Nanobody replacements on a helical face of a DUF1311 protein

The surface this nanobody covers is built mostly from helices, with a few loop residues, and mixes aromatic and aliphatic side chains with charged ones. It belongs to the target, a DUF1311 domain-containing protein from Campylobacterota. All structures and binding outcomes here come from computation, and none was measured.

Target sequence: MKKFLLLAIVSLAFADMKTSQIVAIDAIIQTYKSRLACLENNEANFCIDKFPLDQRSDTLAKTFAMSFPKAFYASKLQRDIKILEKQKLCFGRAVSEIEAKKCFNQF

Starting nanobody: QVQLVESGGGLVQPGGSLRLSCAASGFTFPIYFMAWFRQAPGKEREGVSWLAVDDGATTYVDSVKDRFTISRHNANNTVYLQMNMLKPEDTAIYYCAALVDIISLGGIGSELYWGQGTQVTVSS

Predicted complex (target, then binder):
């Protein structure tokens, strides 16, 4: 009974960590897709403000967008989405913490 | 310890060429993008070119397209900027930059690292 309860607690913690990462990755993907659509008719700073993530990430994105033409930021968003989709699949397949940790470093 | 070291700047006549190098060292996370920026006297720093490290895709600002080429030596984490048909308006301090994109448990982040810069002067 104690061994089964410990295994269940560890399994729940790992499953919660995976789900939390997948949900976070999905939220970022949707924000980036919304920014991409926004960029067709708007400047990068406006699109970042309209579809925010968090203060640190958005400050970095604005620094990049101020330094490059809008097309560069659009290119970066398309690439980031591709990487994030691969990372989401990696987390979905992971069956251990060691495998999940590799998802951060592979792409 | 993370370092980006530029080299190859100098004085050159209009129509001439220069090749800038940027050697990256000490990175513990993958570099996702390497880029060249420049800052002319009295102006804001502006992007010139960038290279995606994993698939080699390149992008340039219009003012340097067909004259500048960004490339990468895979074995050394070194990027180059070949600058041809140089004009006086290309005079600037040229900076190498690397974007390291880090996605960790519970957080998403990026870090942008800068070199010290190398002076390019295009003058008669």
């Amino acid at each position: 009974m104690k061994k089964f309860l410990l295994l269940a607690i560890v399994s729940l913690a790992f499953a919660d960590m995976k789900t939390s990462q997948i949900v976070a990755i999905d939220a970022i993907i949707q924000t980036y897709k919304s920014r991409l659509a926004c960029l067709e008719n708007n400047e990068a700073n406006f699109c970042i403000d309209k579809f925010p993530l968090d203060q640190r990430s958005d400050t970095l994105a604005k620094t990049f967008a101020m330094s490059f033409p809008k097309a560069f930021y659009a290119s970066k968003l398309q690439r980031d989405i591709k990487i994030l989709e691969k990372q989401k699949l990696c987390f979905g397949r992971a069956v251990s913490e060691i495998e999940a940790k590799k998802c951060f470093n592979q792409f | 310890q993370v370092q980006l070291v530029e080299s190859g700047g100098g004085l050159v006549q209009p129509g001439g060429s220069l090749r800038l190098s940027c050697a990256a060292s000490g990175f513990t996370f993958p570099i996702y993008f390497m880029a060249w920026f420049r800052q002319a006297p009295g102006k804001e720093r502006e992007g010139v070119s960038w290279l995606a490290v994993d698939d080699g895709a390149t992008t340039y600002v219009d003012s340097v397209k067909d004259r500048f080429t960004i490339s990468r030596h895979n074995a050394n984490n070194t990027v180059y900027l070949q600058m041809n048909m140089l004009k006086p308006e290309d005079t600037a301090i040229y900076y190498c930059a690397a974007l390291v994109d880090i996605i960790s448990l519970g957080g998403i982040g990026s870090e942008l690292y800068w070199g010290q810069g190398t002076q390019v002067t295009v003058s008669s």

Residues are numbered sequentially along each chain, not by an antibody scheme. Each trial is compared with the parent sequence, the best design up to that point.

Q: What happens when D55Y/I103L replaces a CDR2 aspartate and a CDR3 isoleucine?

A: Predicted binding is essentially unchanged. Neither the starting nanobody nor this variant has a reliable placement on the target, so there are no contacts to interpret. The parent sequence stays.

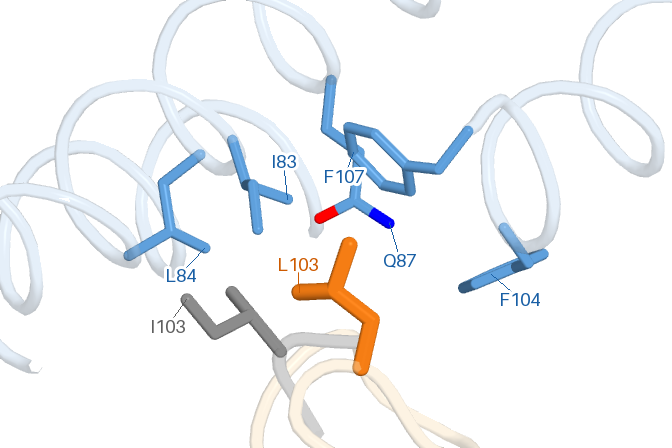
I103L near target L84, Q87 and F104, with the old binder laid onto the new pose, the old side chain gray, the new one orange and target residues blue. Here and below, any dashes link polar atoms that lie close in one sampled model; the description keeps to bonds found in a majority of the models.

Q: How does Y32L/L99I, in CDR1 and CDR3, compare?

A: It scores about level with the parent sequence and is dropped. Trading an aromatic ring for leucine and moving a side-chain branch leave the binding geometry uncertain.

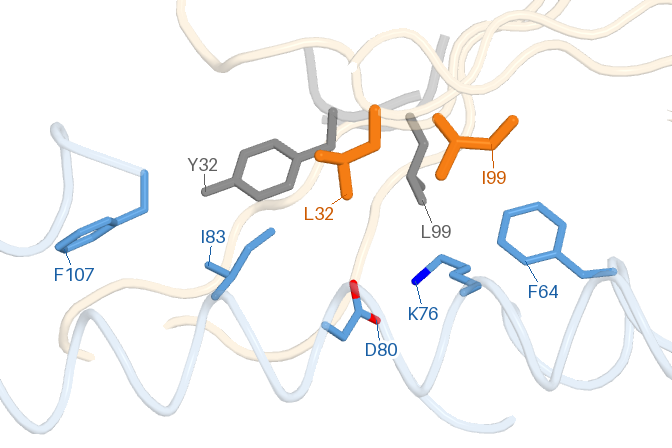
Y32L/L99I with target F64, K76, I83 and F107.

Q: What does D54H/L105I do in CDR2 and CDR3?

A: Computed binding hardly moves. One replacement removes a negative charge and the other reshapes a hydrophobic side chain, but the nanobody still has no dependable position. Neither is kept.

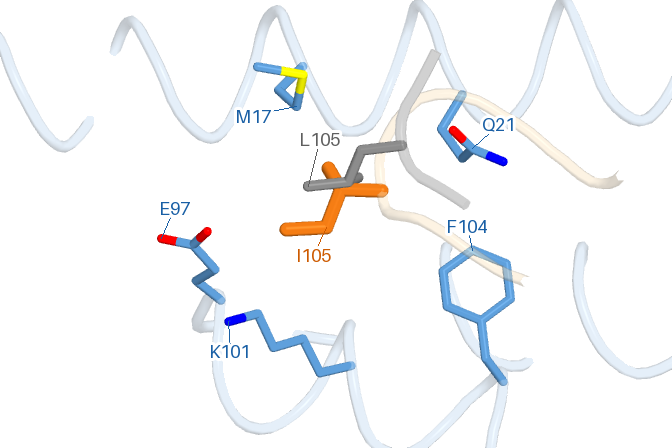
L105I with target M17, Q21 and F104.

Q: And A35G/L105I, which pairs that CDR3 replacement with the loss of a CDR1 methyl group?

A: Predicted binding is again about the same, and the parent sequence stands. With the interface unresolved, this says little about what either position prefers.

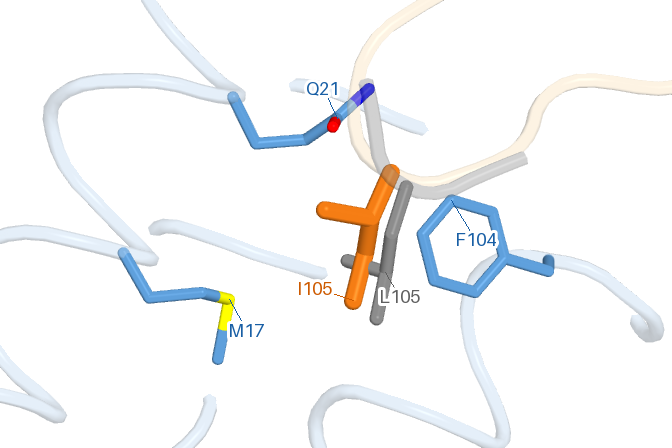
L105I with target M17, Q21 and F104.

Q: What follows from W50E, which turns a CDR2 tryptophan into glutamate?

A: The variant is predicted to bind worse and is discarded. Neither version docks convincingly, so contacts cannot explain the drop.

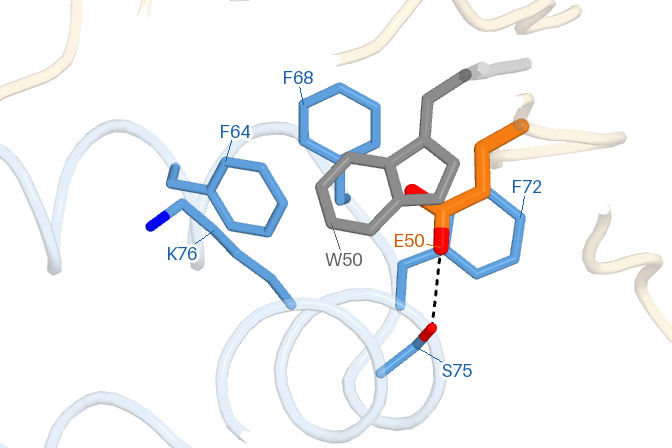
W50E with target F64, F68, F72 and K76.

Q: How does W50G/L99F fare, with no side chain at 50 and a ring in CDR3?

A: Computed binding goes up sharply, and a defined pose appears. Binder G50 only grazes target F68 and F72, while binder F99 rests against target T63 and F64. Removing the tryptophan may make room for the target's phenylalanines, with the new ring supplying a hydrophobic partner. Glutamate at 50 may have failed because it is both larger than glycine and charged. This trial cannot divide the credit between the replacements, and both enter the parent sequence.

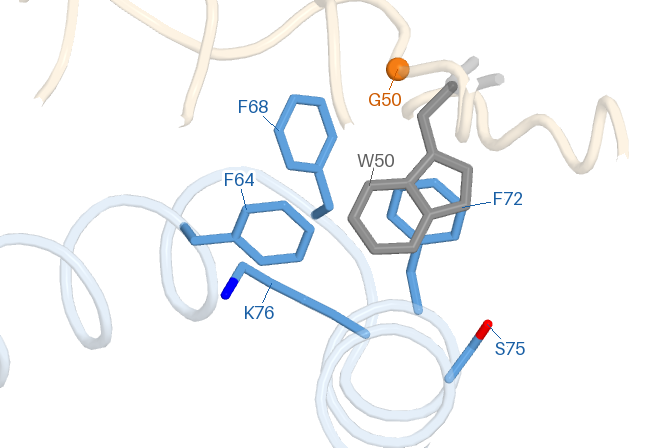
W50G with target F64, F68, F72 and K76.

Q: What is the effect of F33Y, which adds a hydroxyl in CDR1?

A: Predicted binding is improved. Binder F33 lay against target F64, F72, K76 and R79. The tyrosine keeps F64 and K76 and adds a hydrogen bond to target D80, although binder S110 loses touch with target L60. A ring with a polar tip seems to suit this border between aromatic and charged residues. Y33 is carried forward.

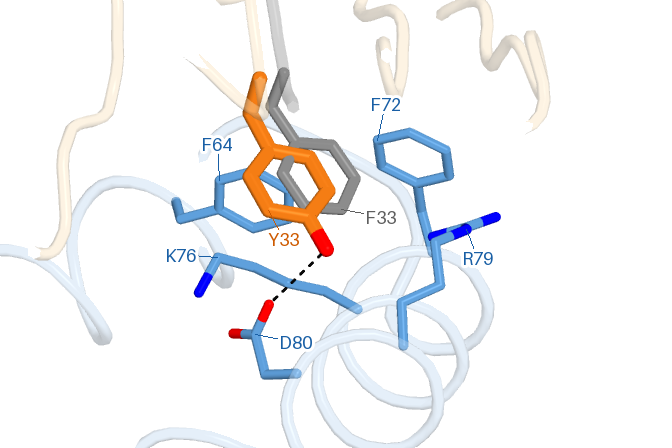
F33Y with target F64, K76, R79 and D80.

Q: What comes of T59W/S110G, enlarging a CDR2 residue and trimming one in CDR3?

A: It scores far below the parent sequence and is rejected. Binder T59 touched target F68 and F72, whereas tryptophan keeps only F72. Binder S110 met target S57 and made a backbone hydrogen bond to R56, whereas glycine merely brushes R56 and L60.

The nanobody shifts, and despite new contacts elsewhere, its Y33 leaves target F64 and its F99 leaves T63. Bulk at 59, added flexibility at 110, or both could be responsible.

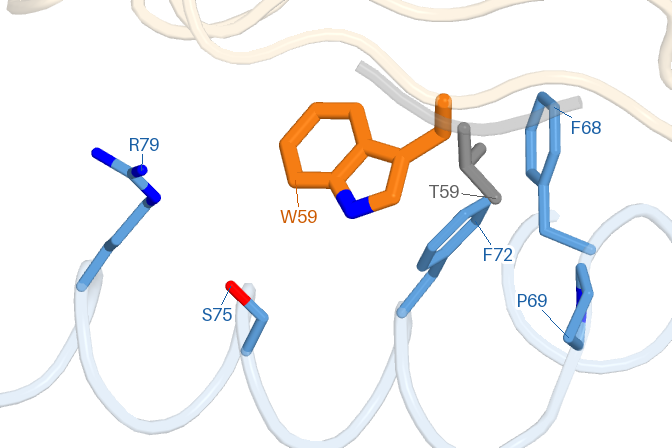
T59W with target F68, P69 and F72.

Q: Where does G50W/L105A lead, with tryptophan back in CDR2 and a shorter side chain in CDR3?

A: The pair is predicted to destabilize the complex greatly. Binder W50 reaches target F64, F68, F72 and K76, much more than glycine did, but binder A35 and T59 lose target F68, and Y33 loses F64. The large ring appears to displace its neighbors. Meanwhile, alanine at 105 gives up the leucine's contact with target F104 and only skims Q21. Either replacement could contribute, and neither is retained.

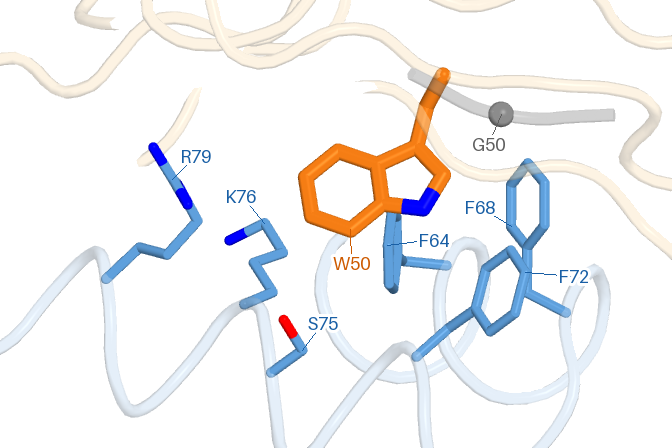
G50W with target F64, F68, F72 and K76.

Q: What happens with F99D/I103V, both in CDR3?

A: Computed binding goes down steeply, so the parent sequence remains. Binder D99 forms a salt bridge with target K76 in place of the ring's contacts with T63 and F64. Valine at 103 keeps target L84 but no longer reaches Q87, and the backbone hydrogen bonds from binder S104 to target Q21 and from binder S110 to target R56 disappear. The salt bridge probably cannot repay these losses, though the replacements' separate effects are unknown.

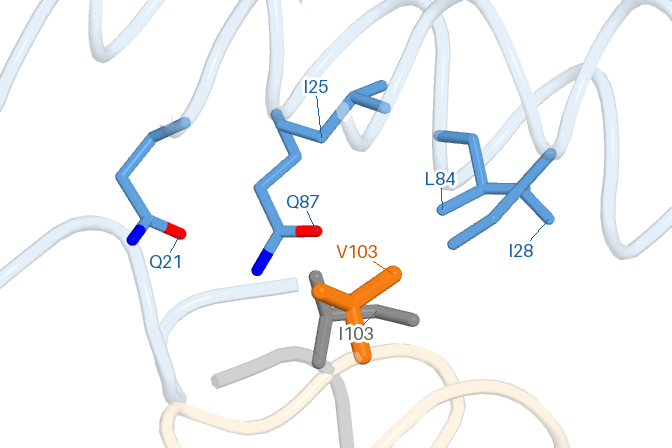
I103V with target I25, L84 and Q87.

Q: What does G50W do alone?

A: The nanobody is predicted to bind much worse, and glycine stays. The tryptophan presses against target F64 and F68, and the pose moves. Binder T59 loses target F68, binder F99 gains target K76 but loses T63, and binder S104 loses its hydrogen bond to target Q21. This isolates position 50 and suggests that its value lies in leaving space, which would also account for at least part of the gain from W50G/L99F.

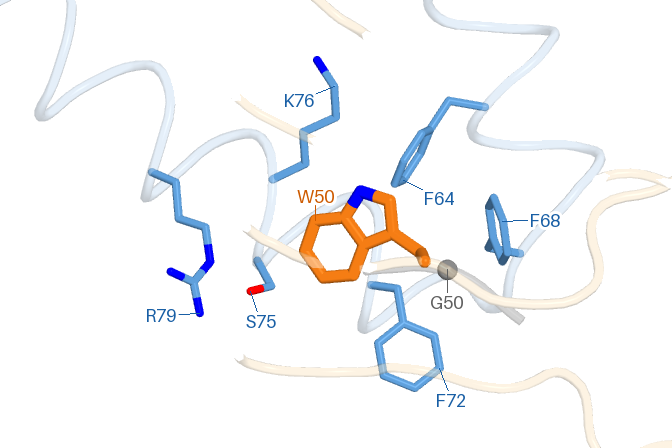
G50W with target F64, F68 and F72.

Q: How does Y33K, a lysine in CDR1, compare?

A: Predicted binding is greatly reduced, and the pose is no longer trustworthy. The tyrosine had joined target F64, K76 and D80. Lysine could in principle pair with D80, but it lacks a ring and would bring positive charge near target K76 and R79, which may explain the result. The tyrosine is retained.

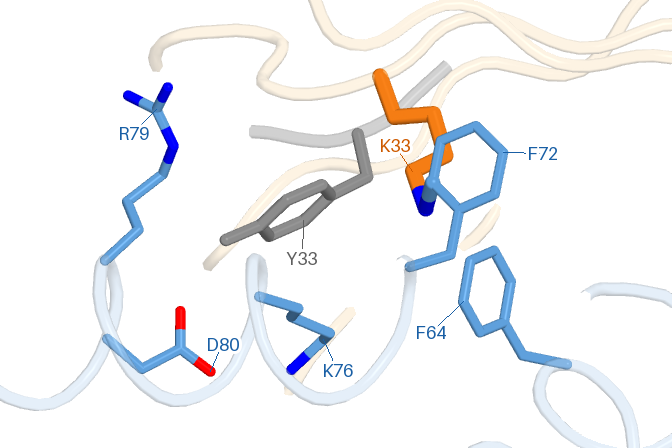
Y33K with target F64, K76, R79 and D80.

Q: What about D101E, which lengthens an acidic side chain in CDR3?

A: Computed binding holds roughly steady. Either acid forms a salt bridge with target K76 while sitting near the like charge of target D80, so the balance of attraction and repulsion seems similar. Binder Y33 gains a hydrogen bond to the backbone of target K76, and binder I108 meets target I28, without evident benefit. The parent sequence keeps D101.

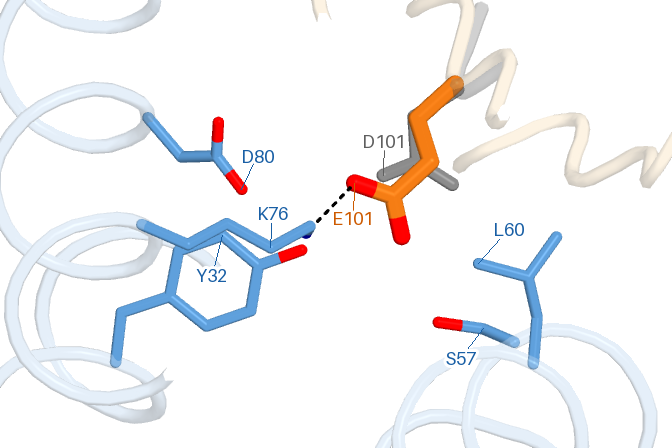
D101E with target L60, K76 and D80.

Q: What results from Y33L/D54G, in CDR1 and CDR2?

A: This variant scores far below the parent sequence and is set aside. Binder L33 lies among target F64, F68 and F72 but cannot hydrogen-bond to D80. Glycine at 54 forfeits the aspartate's salt bridge to target R79. The nanobody repositions, its Y32 leaving target I83 and F107 for K76. The lost polar links may have held it in register, though neither replacement can be blamed alone.

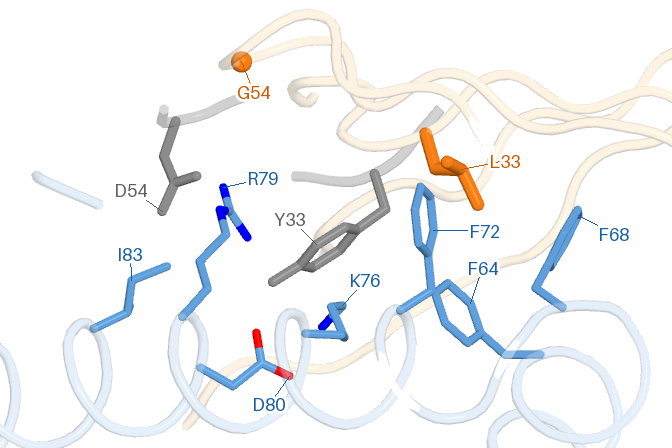
Y33L/D54G with target F64, F68, R79 and D80.

Q: How does Y32A/F99D fare, replacing aromatic residues in CDR1 and CDR3?

A: Computed binding goes down by a wide margin, and the pair is not adopted. Binder Y32 lay against target I83 and F107 and hydrogen-bonded to the F107 backbone, while alanine makes no lasting contact. D99 again trades target T63 and F64 for a salt bridge with K76, and binder L105 loses target F104. Both D99 variants are consistent with a preference for a ring there, but each carries another replacement.

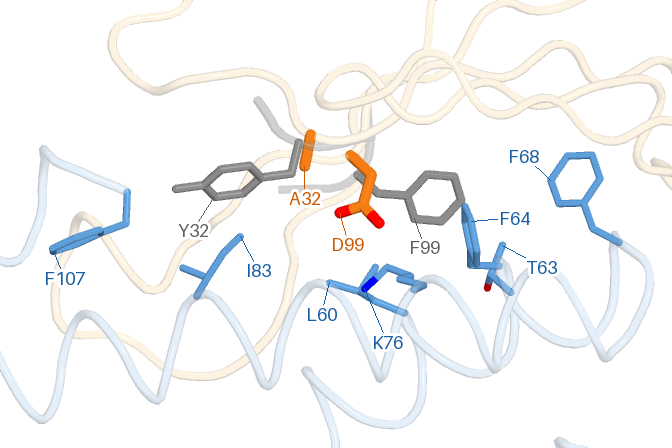
Y32A/F99D with target T63, F64, K76, I83 and F107.

Q: What is the effect of I103L/S104D, at adjacent CDR3 positions?

A: The pair is predicted to stabilize the complex and joins the parent sequence. Isoleucine at 103 touched target L84 and Q87, while leucine reaches I25, Q87 and F104. Binder D104 loses the serine's backbone hydrogen bond to target Q21 and sits only loosely by Q21 and F104. Elsewhere, binder Y33 gains target R79, F99 gains F68, and I108 gains I28.

Better seating of the hydrophobic loop is a plausible cause, but neither replacement was tried alone. I103L brought no gain alongside D55Y, when the pose was unresolved, so context may matter.

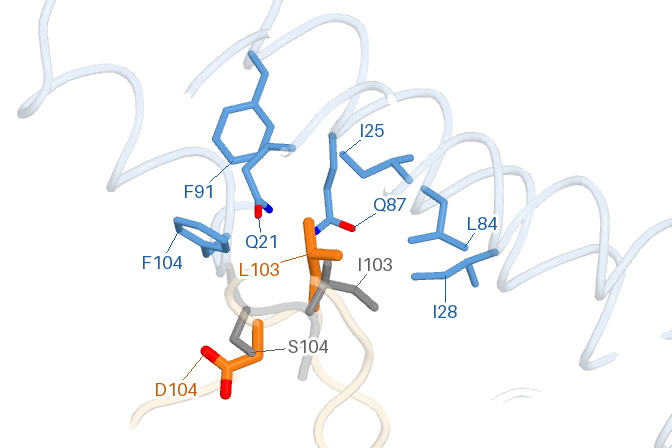
I103L/S104D with target Q21, I25, Q87 and F104.

The best design overall carries F33Y/W50G/L99F/I103L/S104D. It is predicted to bind far better than the start, with a confidently modelled interface.

Final nanobody: QVQLVESGGGLVQPGGSLRLSCAASGFTFPIYYMAWFRQAPGKEREGVSGLAVDDGATTYVDSVKDRFTISRHNANNTVYLQMNMLKPEDTAIYYCAAFVDILDLGGIGSELYWGQGTQVTVSS

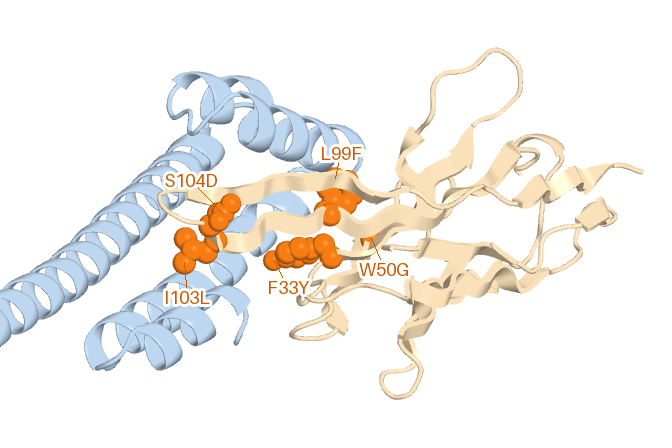
The whole final complex, with the target pale blue, the binder pale orange and side chains that differ from the start as orange spheres.

Q: What does this target want from a binder?

A: The predictions favor room for the target's F64, F68 and F72. That means glycine at binder position 50, surrounded by F99, A35, framework F37 and a modest T59. They also favor tyrosine at binder 33, with its ring against target F64 and K76 and its hydroxyl bonded to D80. These choices at 50 and 33 have the firmest support, from single replacements.

Less directly, they favor binder Y32 against target I83 and F107, and aliphatic side chains at binder 103, 105 and 108 against target I25, I28 and F104. Binder acids meet the target's basic residues: aspartate or glutamate at 101 with K76, E111 with R56, and a CDR2 aspartate with R79 (D54 earlier, D55 in the final model).

The predictions argue against tryptophan or glutamate at 50 and lysine at 33. On the evidence of paired replacements, they also discourage aspartate at 99, leucine at 33, tryptophan at 59, and smaller side chains at 32, 54, 103, 105 and 110. Here an added contact or salt bridge does not seem to help when it disturbs the surrounding fit.